The starting design is an 82-residue minibinder that finds no confident pose on its target, a transcriptional regulator from Nitrospira (the sequence shown may be a single domain of it). Every structure and outcome here comes from computation, and none has been checked by experiment.

The target sequence is: MPAVKAILVTIIAESSLVPNLKDLVKRAGATGYTIEEVAAGLGTHGHRSGNLESDQTTKMILVVSQPVAHKIFEEIERTLEPLYAITVFRHEVDVLMPRVDN

The starting binder is: SELSPEERRRRYRRLQRKIARIVIEEIKEMAARERRELGLGDDDDSYVTVTLELTKRQRREFLEFADELKGENPEGFIRLKR

Co-folded model of the target and the binder:
């Protein structure tokens, strides 16, 4: 089965951003993603850090084309990085024949 | 929101530190996969290269967490590219 080059984009952000991130990546042209909550079982609570729910962190993973990855980076830099805790990074991967249906 | 500017700054730094730890774990997983693909055993001290592209702001801020990166990877396994 032939492999094609793609970009794995990883976004790690405050969980409150998930709705915004879903909209952002969809507008950029992504057709799918995986979302997982980052481990919540470490230690208890930061007393003075406020609400535990507001401190939760989510990881979103996408496999996309390079133009879509570029647009995701650009939009995060422009619209989210100034306001929220977020990190995005990417690297090249090989993907077996993608079955892109949306 | 109801947070003061000082409280927002503290929350931001707390969350960024948490996120930096998560990024370090992702880098370790990428390095471990690369070592397996190259056939390197646990006793092999050869370096592998993990390449990440970050935003301009994240690259600048990453230096604030450099000590965590060293502590989690004592110079044996991971180098970041610019």
């Amino acid at each position: 089965m032939p492999a094609v080059k793609a970009i794995l984009v990883t976004i790690i952000a405050e969980s409150s951003l998930v709705p915004n991130l879903k909209d952002l990546v969809k507008r950029a042209g992504a057709t799918g993603y995986t979302i997982e909550e980052v481990a919540a079982g470490l230690g208890t609570h930061g007393h003075r850090s406020g609400n535990l729910e507001s401190d939760q962190t989510t990881k979103m993973i996408l496999v996309v084309s390079q133009p879509v990855a570029h647009k995701i980076f650009e939009e995060i830099e422009r619209t989210l990085e100034p306001l929220y805790a977020i990190t995005v990074f990417r690297h090249e991967v090989d993907v077996l024949m993608p079955r892109v249906d949306n | 929101s109801e947070l003061s500017p000082e409280e927002r700054r503290r929350r931001y730094r707390r969350l960024q530190r948490k996120i930096a730890r998560i990024v370090i774990e992702e880098i370790k997983e990428m390095a471990a996969r690369e070592r397996r693909e190259l056939g390197l055993g646990d006793d092999d001290d050869s370096y592998v290269t993990v390449t990440l592209e970050l935003t301009k702001r994240q690259r600048r801020e990453f230096l604030e967490f450099a000590d965590e990166l060293k502590g989690e990877n004592p110079e044996g396994f991971i180098r970041l590219k610019r």

Each trial mutates the incumbent, meaning the best binder so far, and is judged against it. Mutations are always in the binder, and target residues are identified as such.

Which way does binding move with Met30 to Ile, Glu37 to Ala and Lys81 to Phe? Predicted binding improves, and this variant becomes the incumbent. The binder now has a defined pose, in which Ile30, on the first helix, rests against the target's His91. Ala37 on the same helix and Phe81 in a loop make no lasting contact with the target. A branched hydrophobic side chain is a reasonable partner for a histidine ring, but the mutations arrive together, so none can claim the gain.

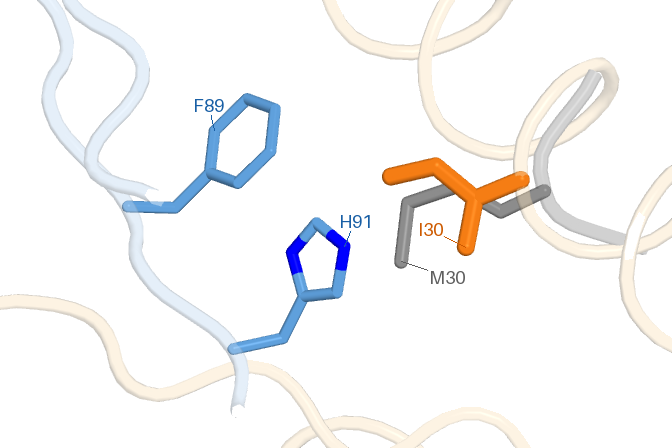
Met30 to Ile beside the target's Phe89 and His91, with the old side chain in gray, the new one in orange and target residues in blue. Throughout, dashed lines are the polar contacts of just the one model drawn; some don't hold up in repeat predictions, and the text doesn't count them.

Would ordering Arg11 to Leu with Leu52 to Met get us a better binder? No, the prediction is a worse one, with no reliable pose. In the incumbent, Arg11 on the first helix forms salt bridges with the target's Glu14 and Asp55 and hydrogen-bonds to the backbone of its Ser54. Leucine can do none of this. Leu52, in a loop, lies against the target's Phe89 and His91, where a more flexible methionine may settle less well. Either mutation could be responsible.

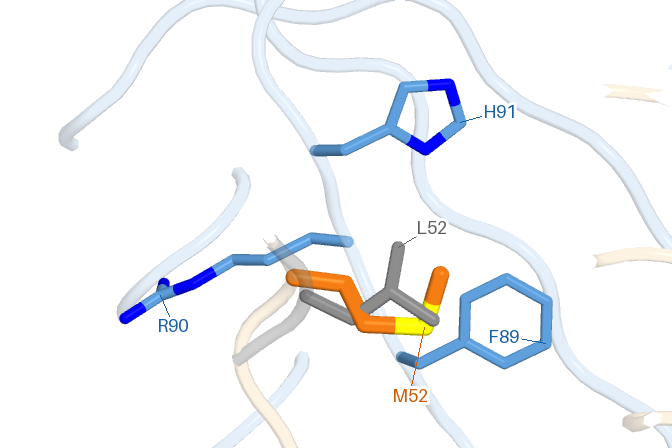
Leu52 to Met, shown with the target's Phe89, Arg90 and His91.

Does binding go down after Arg11 to Tyr alone? Yes, it is predicted to fall, and the pose again becomes uncertain. Tyrosine is large and can donate a hydrogen bond, but it has no positive charge to offer the target's Glu14 and Asp55. With only one residue changed, we can infer that bulk and a hydroxyl group are poor substitutes for arginine at this acidic patch.

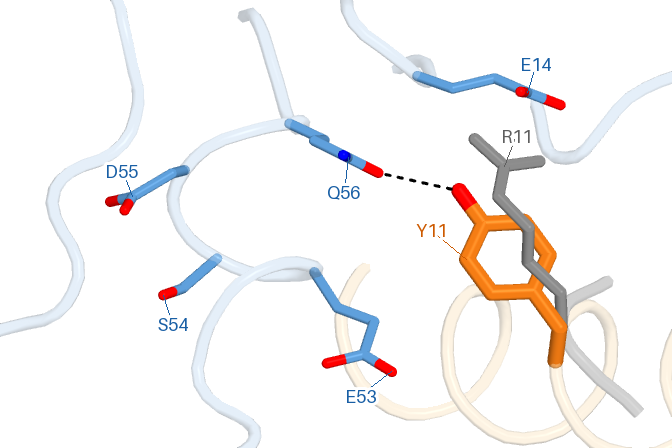
Arg11 to Tyr, shown with the target's Glu14, Ser54, Asp55 and their neighbors.

What does Arg11 to Ser with Gln58 to Tyr do to binding? It greatly weakens predicted binding and leaves no settled pose. Serine is too short and uncharged to reproduce the bridges of Arg11. Gln58, on the second helix, sits against the target's Glu81, Thr87 and Val88, hydrogen-bonding to Glu81 and to the Val88 backbone. A tyrosine ring may crowd that spot, although its share of the damage cannot be separated from that of the serine.

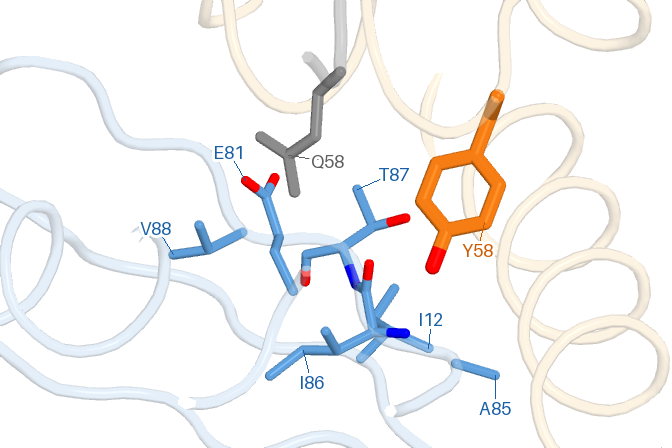
Gln58 to Tyr, with the variant laid onto the earlier design's pose, near the target's Glu81, Thr87 and Val88.

Is Tyr12 to Leu with Glu26 to Gln likely to harm binding? No, the pair is predicted to be neutral, so the incumbent stays. Both positions are on the first helix. Leu12 covers the target's Tyr84 and Ala85 as the tyrosine does, while Gln26 replaces packing and a salt bridge with a hydrogen bond to the same partner, the target's Lys59. Apparently neither the ring nor the charge is essential when the replacement still meets the same residues.

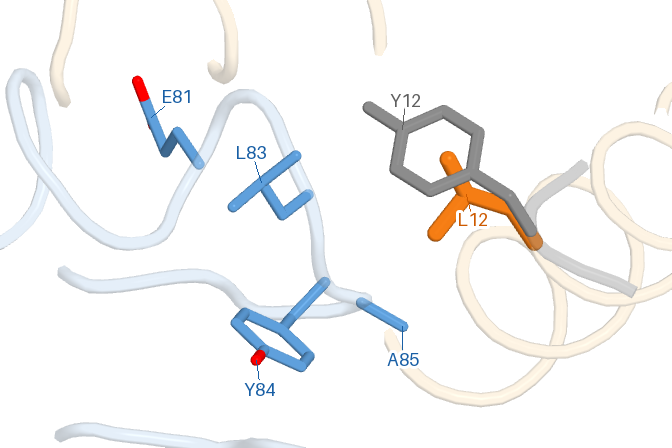
Tyr12 to Leu, shown with the target's Glu81, Leu83, Tyr84 and Ala85.

In which direction does Glu53 to Leu take binding? In neither, according to the prediction, and the glutamate is kept. This loop residue meets the target's Arg90 through a backbone-to-backbone hydrogen bond, packing and a salt bridge. Leucine gives up the salt bridge but preserves the rest. That suggests the main chain and the packing do most of the work, as can happen when a charge pair is exposed to water.

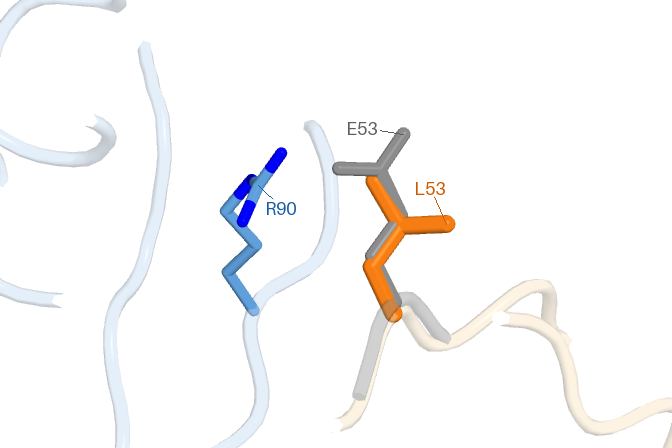
Glu53 to Leu beside the target's Arg90.

Would a variant with Ile30 to Met, Arg57 to Lys and Phe81 to Lys be a better one to order? No, it is expected to bind less well. Met30 still touches the target's His91, and position 81 makes no stable contact in either form. On the second helix, Lys57 stays against the target's Glu81 but loses the salt bridge made by arginine. That is the visible loss, yet the variant also undoes two earlier mutations, so the cause remains open.

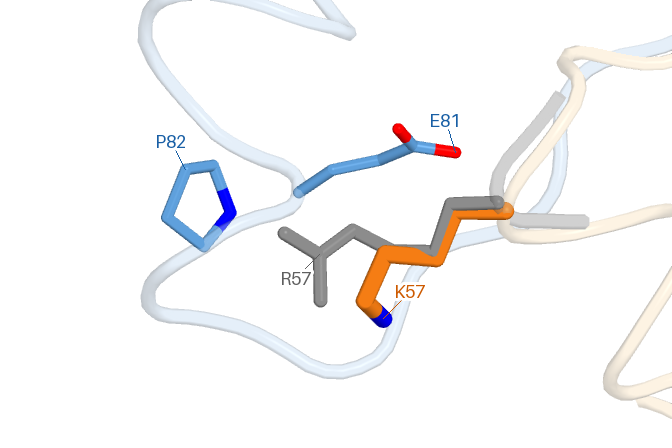
Arg57 to Lys, shown with the target's Glu81 and Pro82.

Does binding drop with Arg57 to Val on its own? No, predicted binding stays level, and the incumbent stands. Valine only grazes the target's Glu81, the salt bridge is gone, and the binder's Gln58 no longer packs against the target's Val88. The bridge therefore looks dispensable. This shifts suspicion for the previous trial toward positions 30 and 81, although lysine at 57 has not been tried alone.

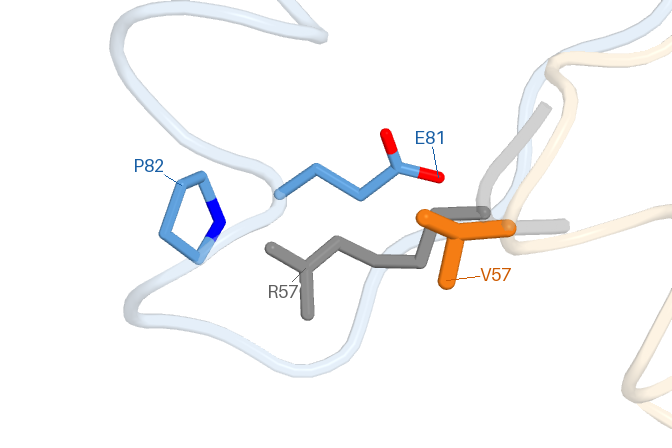
Arg57 to Val, shown with the target's Glu81 and Pro82.

What happens to binding with Arg11 to Lys, Ile30 to Arg and Lys56 to Arg? It weakens in the model, and no pose can be trusted. Lysine keeps the charge at position 11 but lacks the broad guanidinium group that lets arginine engage several partners at once. Arg30 puts a charge where isoleucine packs against the target's His91. Lys56, on the second helix, only brushes the target's Glu77 to begin with. The first two mutations are the more natural suspects, but neither is isolated.

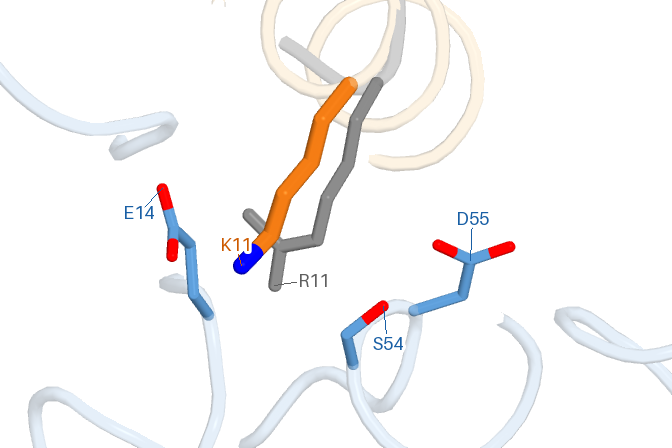
Arg11 to Lys, shown with the target's Glu14, Ser54 and Asp55.

Is Ile30 to Thr likely to hurt binding? Yes, the predicted harm is large, and the binder loses its defined pose. Threonine branches just as isoleucine does, but it is shorter and carries a hydroxyl group. Since both isoleucine and methionine can reach the target's His91, the likely lesson is that this position needs a sizeable nonpolar surface, and that branching alone is insufficient.

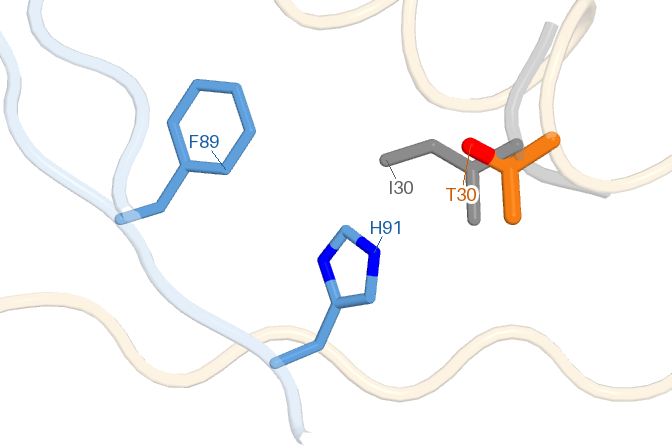
Ile30 to Thr beside the target's Phe89 and His91.

Which way does binding go with Leu52 to Ile? It is predicted to improve, and this variant takes over as the incumbent. Isoleucine lies against the same target residues, Phe89 and His91, and the contact changes appear elsewhere. The binder's Glu26 now touches the target's Phe89, while Gln58 gains a hydrogen bond to the target's Thr87 and lets go of its Val88. Moving the branch point of one side chain seems to reseat the binder along the target's strand.

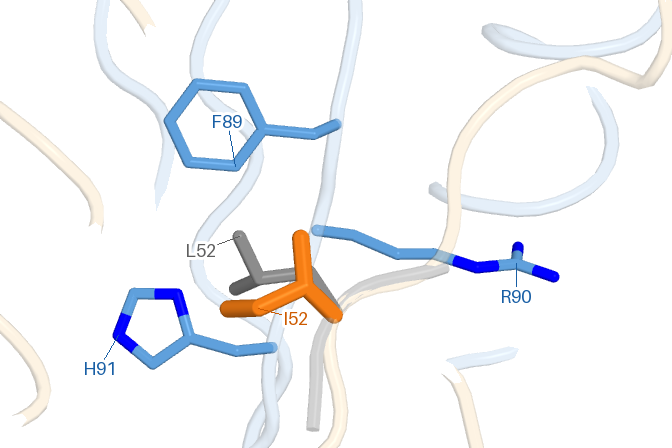
Leu52 to Ile, shown with the target's Phe89, Arg90 and His91.

Would ordering Glu34 to Arg with Phe77 to Val give us a better binder? Yes, a better one by prediction, and both mutations pass into the new incumbent. Position 34 is on the first helix and position 77 is in a loop, and neither holds a contact with the target before or after. The contacts do not explain this gain. An effect on the binder's own fold or overall charge is possible.

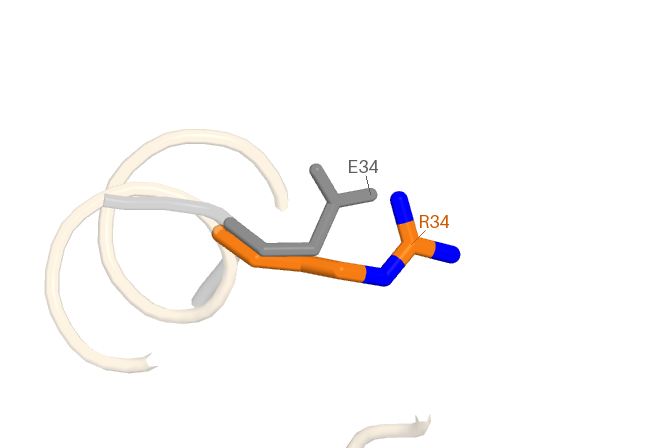
Glu34 to Arg, with no target residue close enough to be drawn.

Does binding decline after Ile19 to Leu? Yes, the model has it declining. Ile19, on the first helix, nestles among the target's Ile12, Ala13, Thr57 and Ala85. Leucine keeps Ile12 and Ala85 but trades the others for the target's Ile86 and Thr87. Nearby, the binder's Arg11 loses its hold on the target's Ser54, and Lys18 leaves the target's Thr57. The two side chains are equal in size, so shape is the likely cause, with leucine nudging the helix out of place.

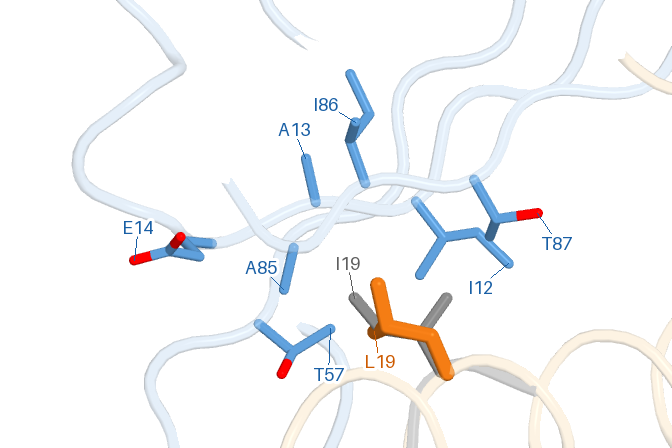
Ile19 to Leu among the target's Ile12, Ala13, Thr57, Ala85, Ile86 and Thr87.

What do Glu26 to Trp, Ile52 to Leu and Glu53 to Ser do to binding? Together they weaken predicted binding severely, and no dependable pose remains. Tryptophan removes the salt bridge to the target's Lys59 and may be too bulky beside its Phe89. Leu52 reverses an earlier gain, though it has supported a pose before. Serine could keep the backbone bond to the target's Arg90, but offers little packing and no charge. The blame cannot be apportioned.

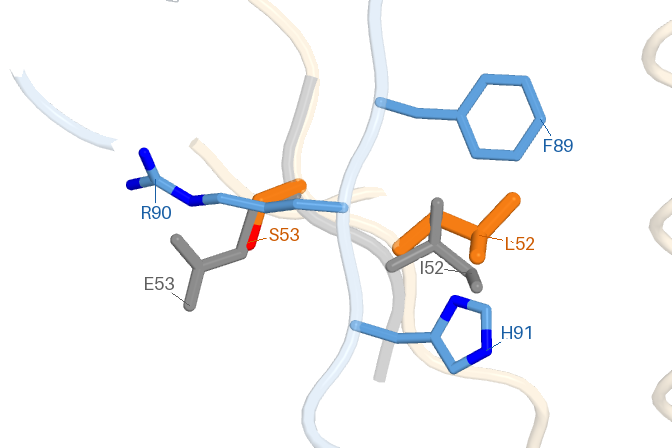
Glu53 to Ser and Ile52 to Leu, shown with the target's Phe89, Arg90 and His91.

Is Gln58 to Ser likely to damage binding? No, it is predicted to help, and the variant becomes the incumbent. Serine stays against the target's Thr87 but gives up the hydrogen bond to it, bonding instead to the target's Glu81 and the backbone of its Val88. The binder's Arg57 also gains a bond to that Glu81's backbone. In exchange, Ile19 leaves the target's Thr57 and Glu26 leaves its Phe89. A small polar side chain may let the second helix sit more snugly, which would also fit the poor showing of the tyrosine variant.

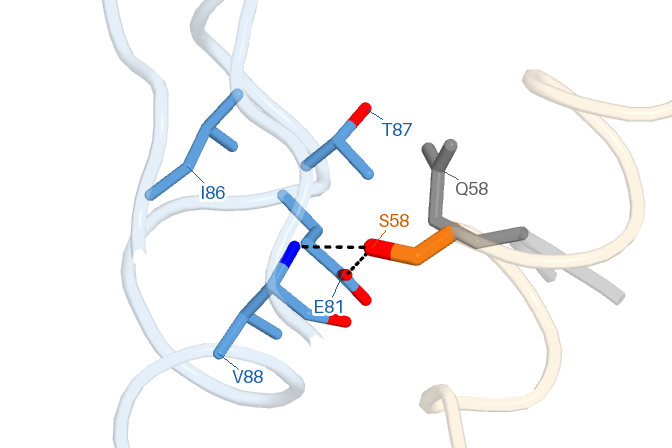
Gln58 to Ser, shown with the target's Glu81, Ile86, Thr87 and Val88.

Where does binding head with Ile19 to Leu and Ile30 to Gln? It deteriorates sharply in the prediction. Leu19 again swaps the target's Ala13 for its Ile86, and the binder's Gln16 loses its hydrogen bond to the Ile86 backbone. Gln30 still lies against the target's His91 and even hydrogen-bonds to it, but that does not rescue the design. Leu19 alone cost less on an earlier incumbent, so the polar residue at 30 probably adds to the loss.

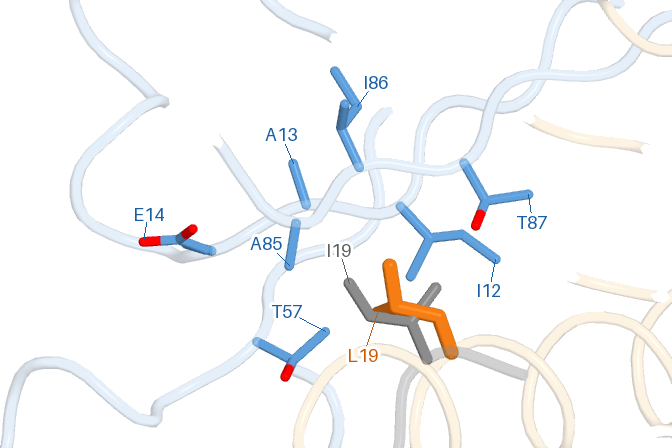
Ile19 to Leu, shown with the target's Ile12, Ala13, Ala85, Ile86 and their neighbors.

Would we get a better binder by ordering Lys18 to Thr? No, the prediction is an equivalent one, so the lysine stays. Lys18, on the first helix, leans on the target's Thr57, whereas threonine only skims the target's Ala40, Glu53 and Thr57. The binder's Arg11 also loses its salt bridge to the target's Asp55. Neither that bridge nor the packing of Lys18 seems indispensable.

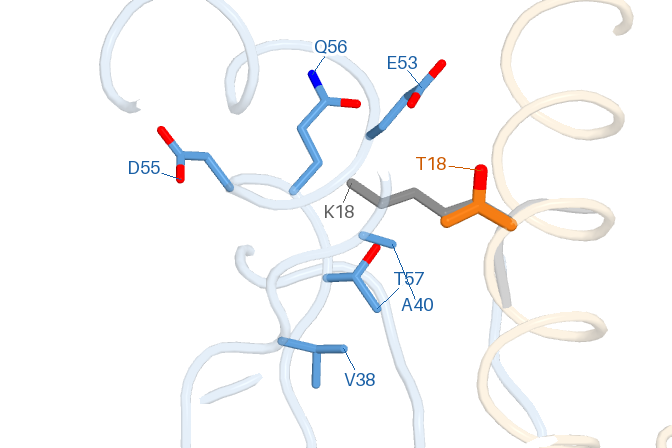
Lys18 to Thr, shown with the target's Ala40, Glu53, Thr57 and their neighbors.

The best design overall is the incumbent produced by Gln58 to Ser. It also carries Met30 to Ile, Glu34 to Arg, Glu37 to Ala, Leu52 to Ile, Phe77 to Val and Lys81 to Phe. It has a confidently modelled interface and is predicted to bind far better than the starting design.

Its sequence is: SELSPEERRRRYRRLQRKIARIVIEEIKEIAARRRRALGLGDDDDSYVTVTIELTKRSRREFLEFADELKGENPEGVIRLFR

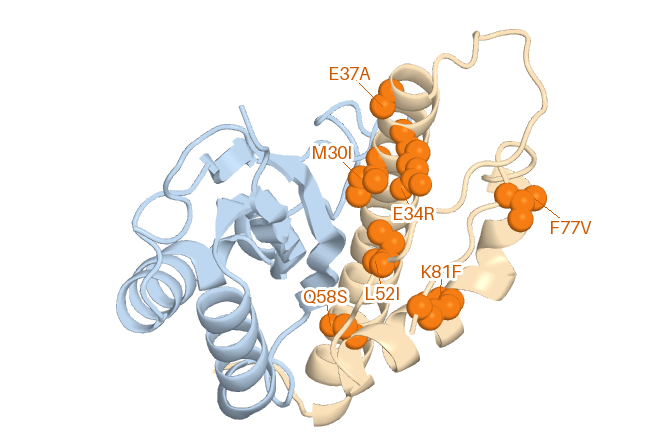
The final complex, with the target in pale blue, the binder in pale orange and the side chains that differ from the start as orange spheres.

So what does this target want from a binder? The predictions favor a first helix with arginine at 11, facing the target's Glu14, Ser54 and Asp55, followed by a well-fitted hydrophobic face. On that face, Leu15, Ile19, Ile22 and Val23 cover a surface that includes the target's Ile12, Ala85 and Phe89, and position 19 prefers isoleucine to leucine. Around the target's Phe89 and His91, the predictions favor isoleucine at both 30 and 52, supported by Leu54. They also favor a backbone hydrogen bond from position 53 to the target's Arg90, and a small polar serine at 58 that bonds to the target's Glu81 and Val88.

Positions 12, 18, 26, 53 and 57 each tolerate a substitution, and the salt bridges seen at the last three appear optional. The changes to avoid, on these predictions, are replacing Arg11, putting a polar or charged residue at 30, and altering the branching of Ile19. Large aromatic residues at 26 and 58 also call for caution, although they were tried only alongside other mutations.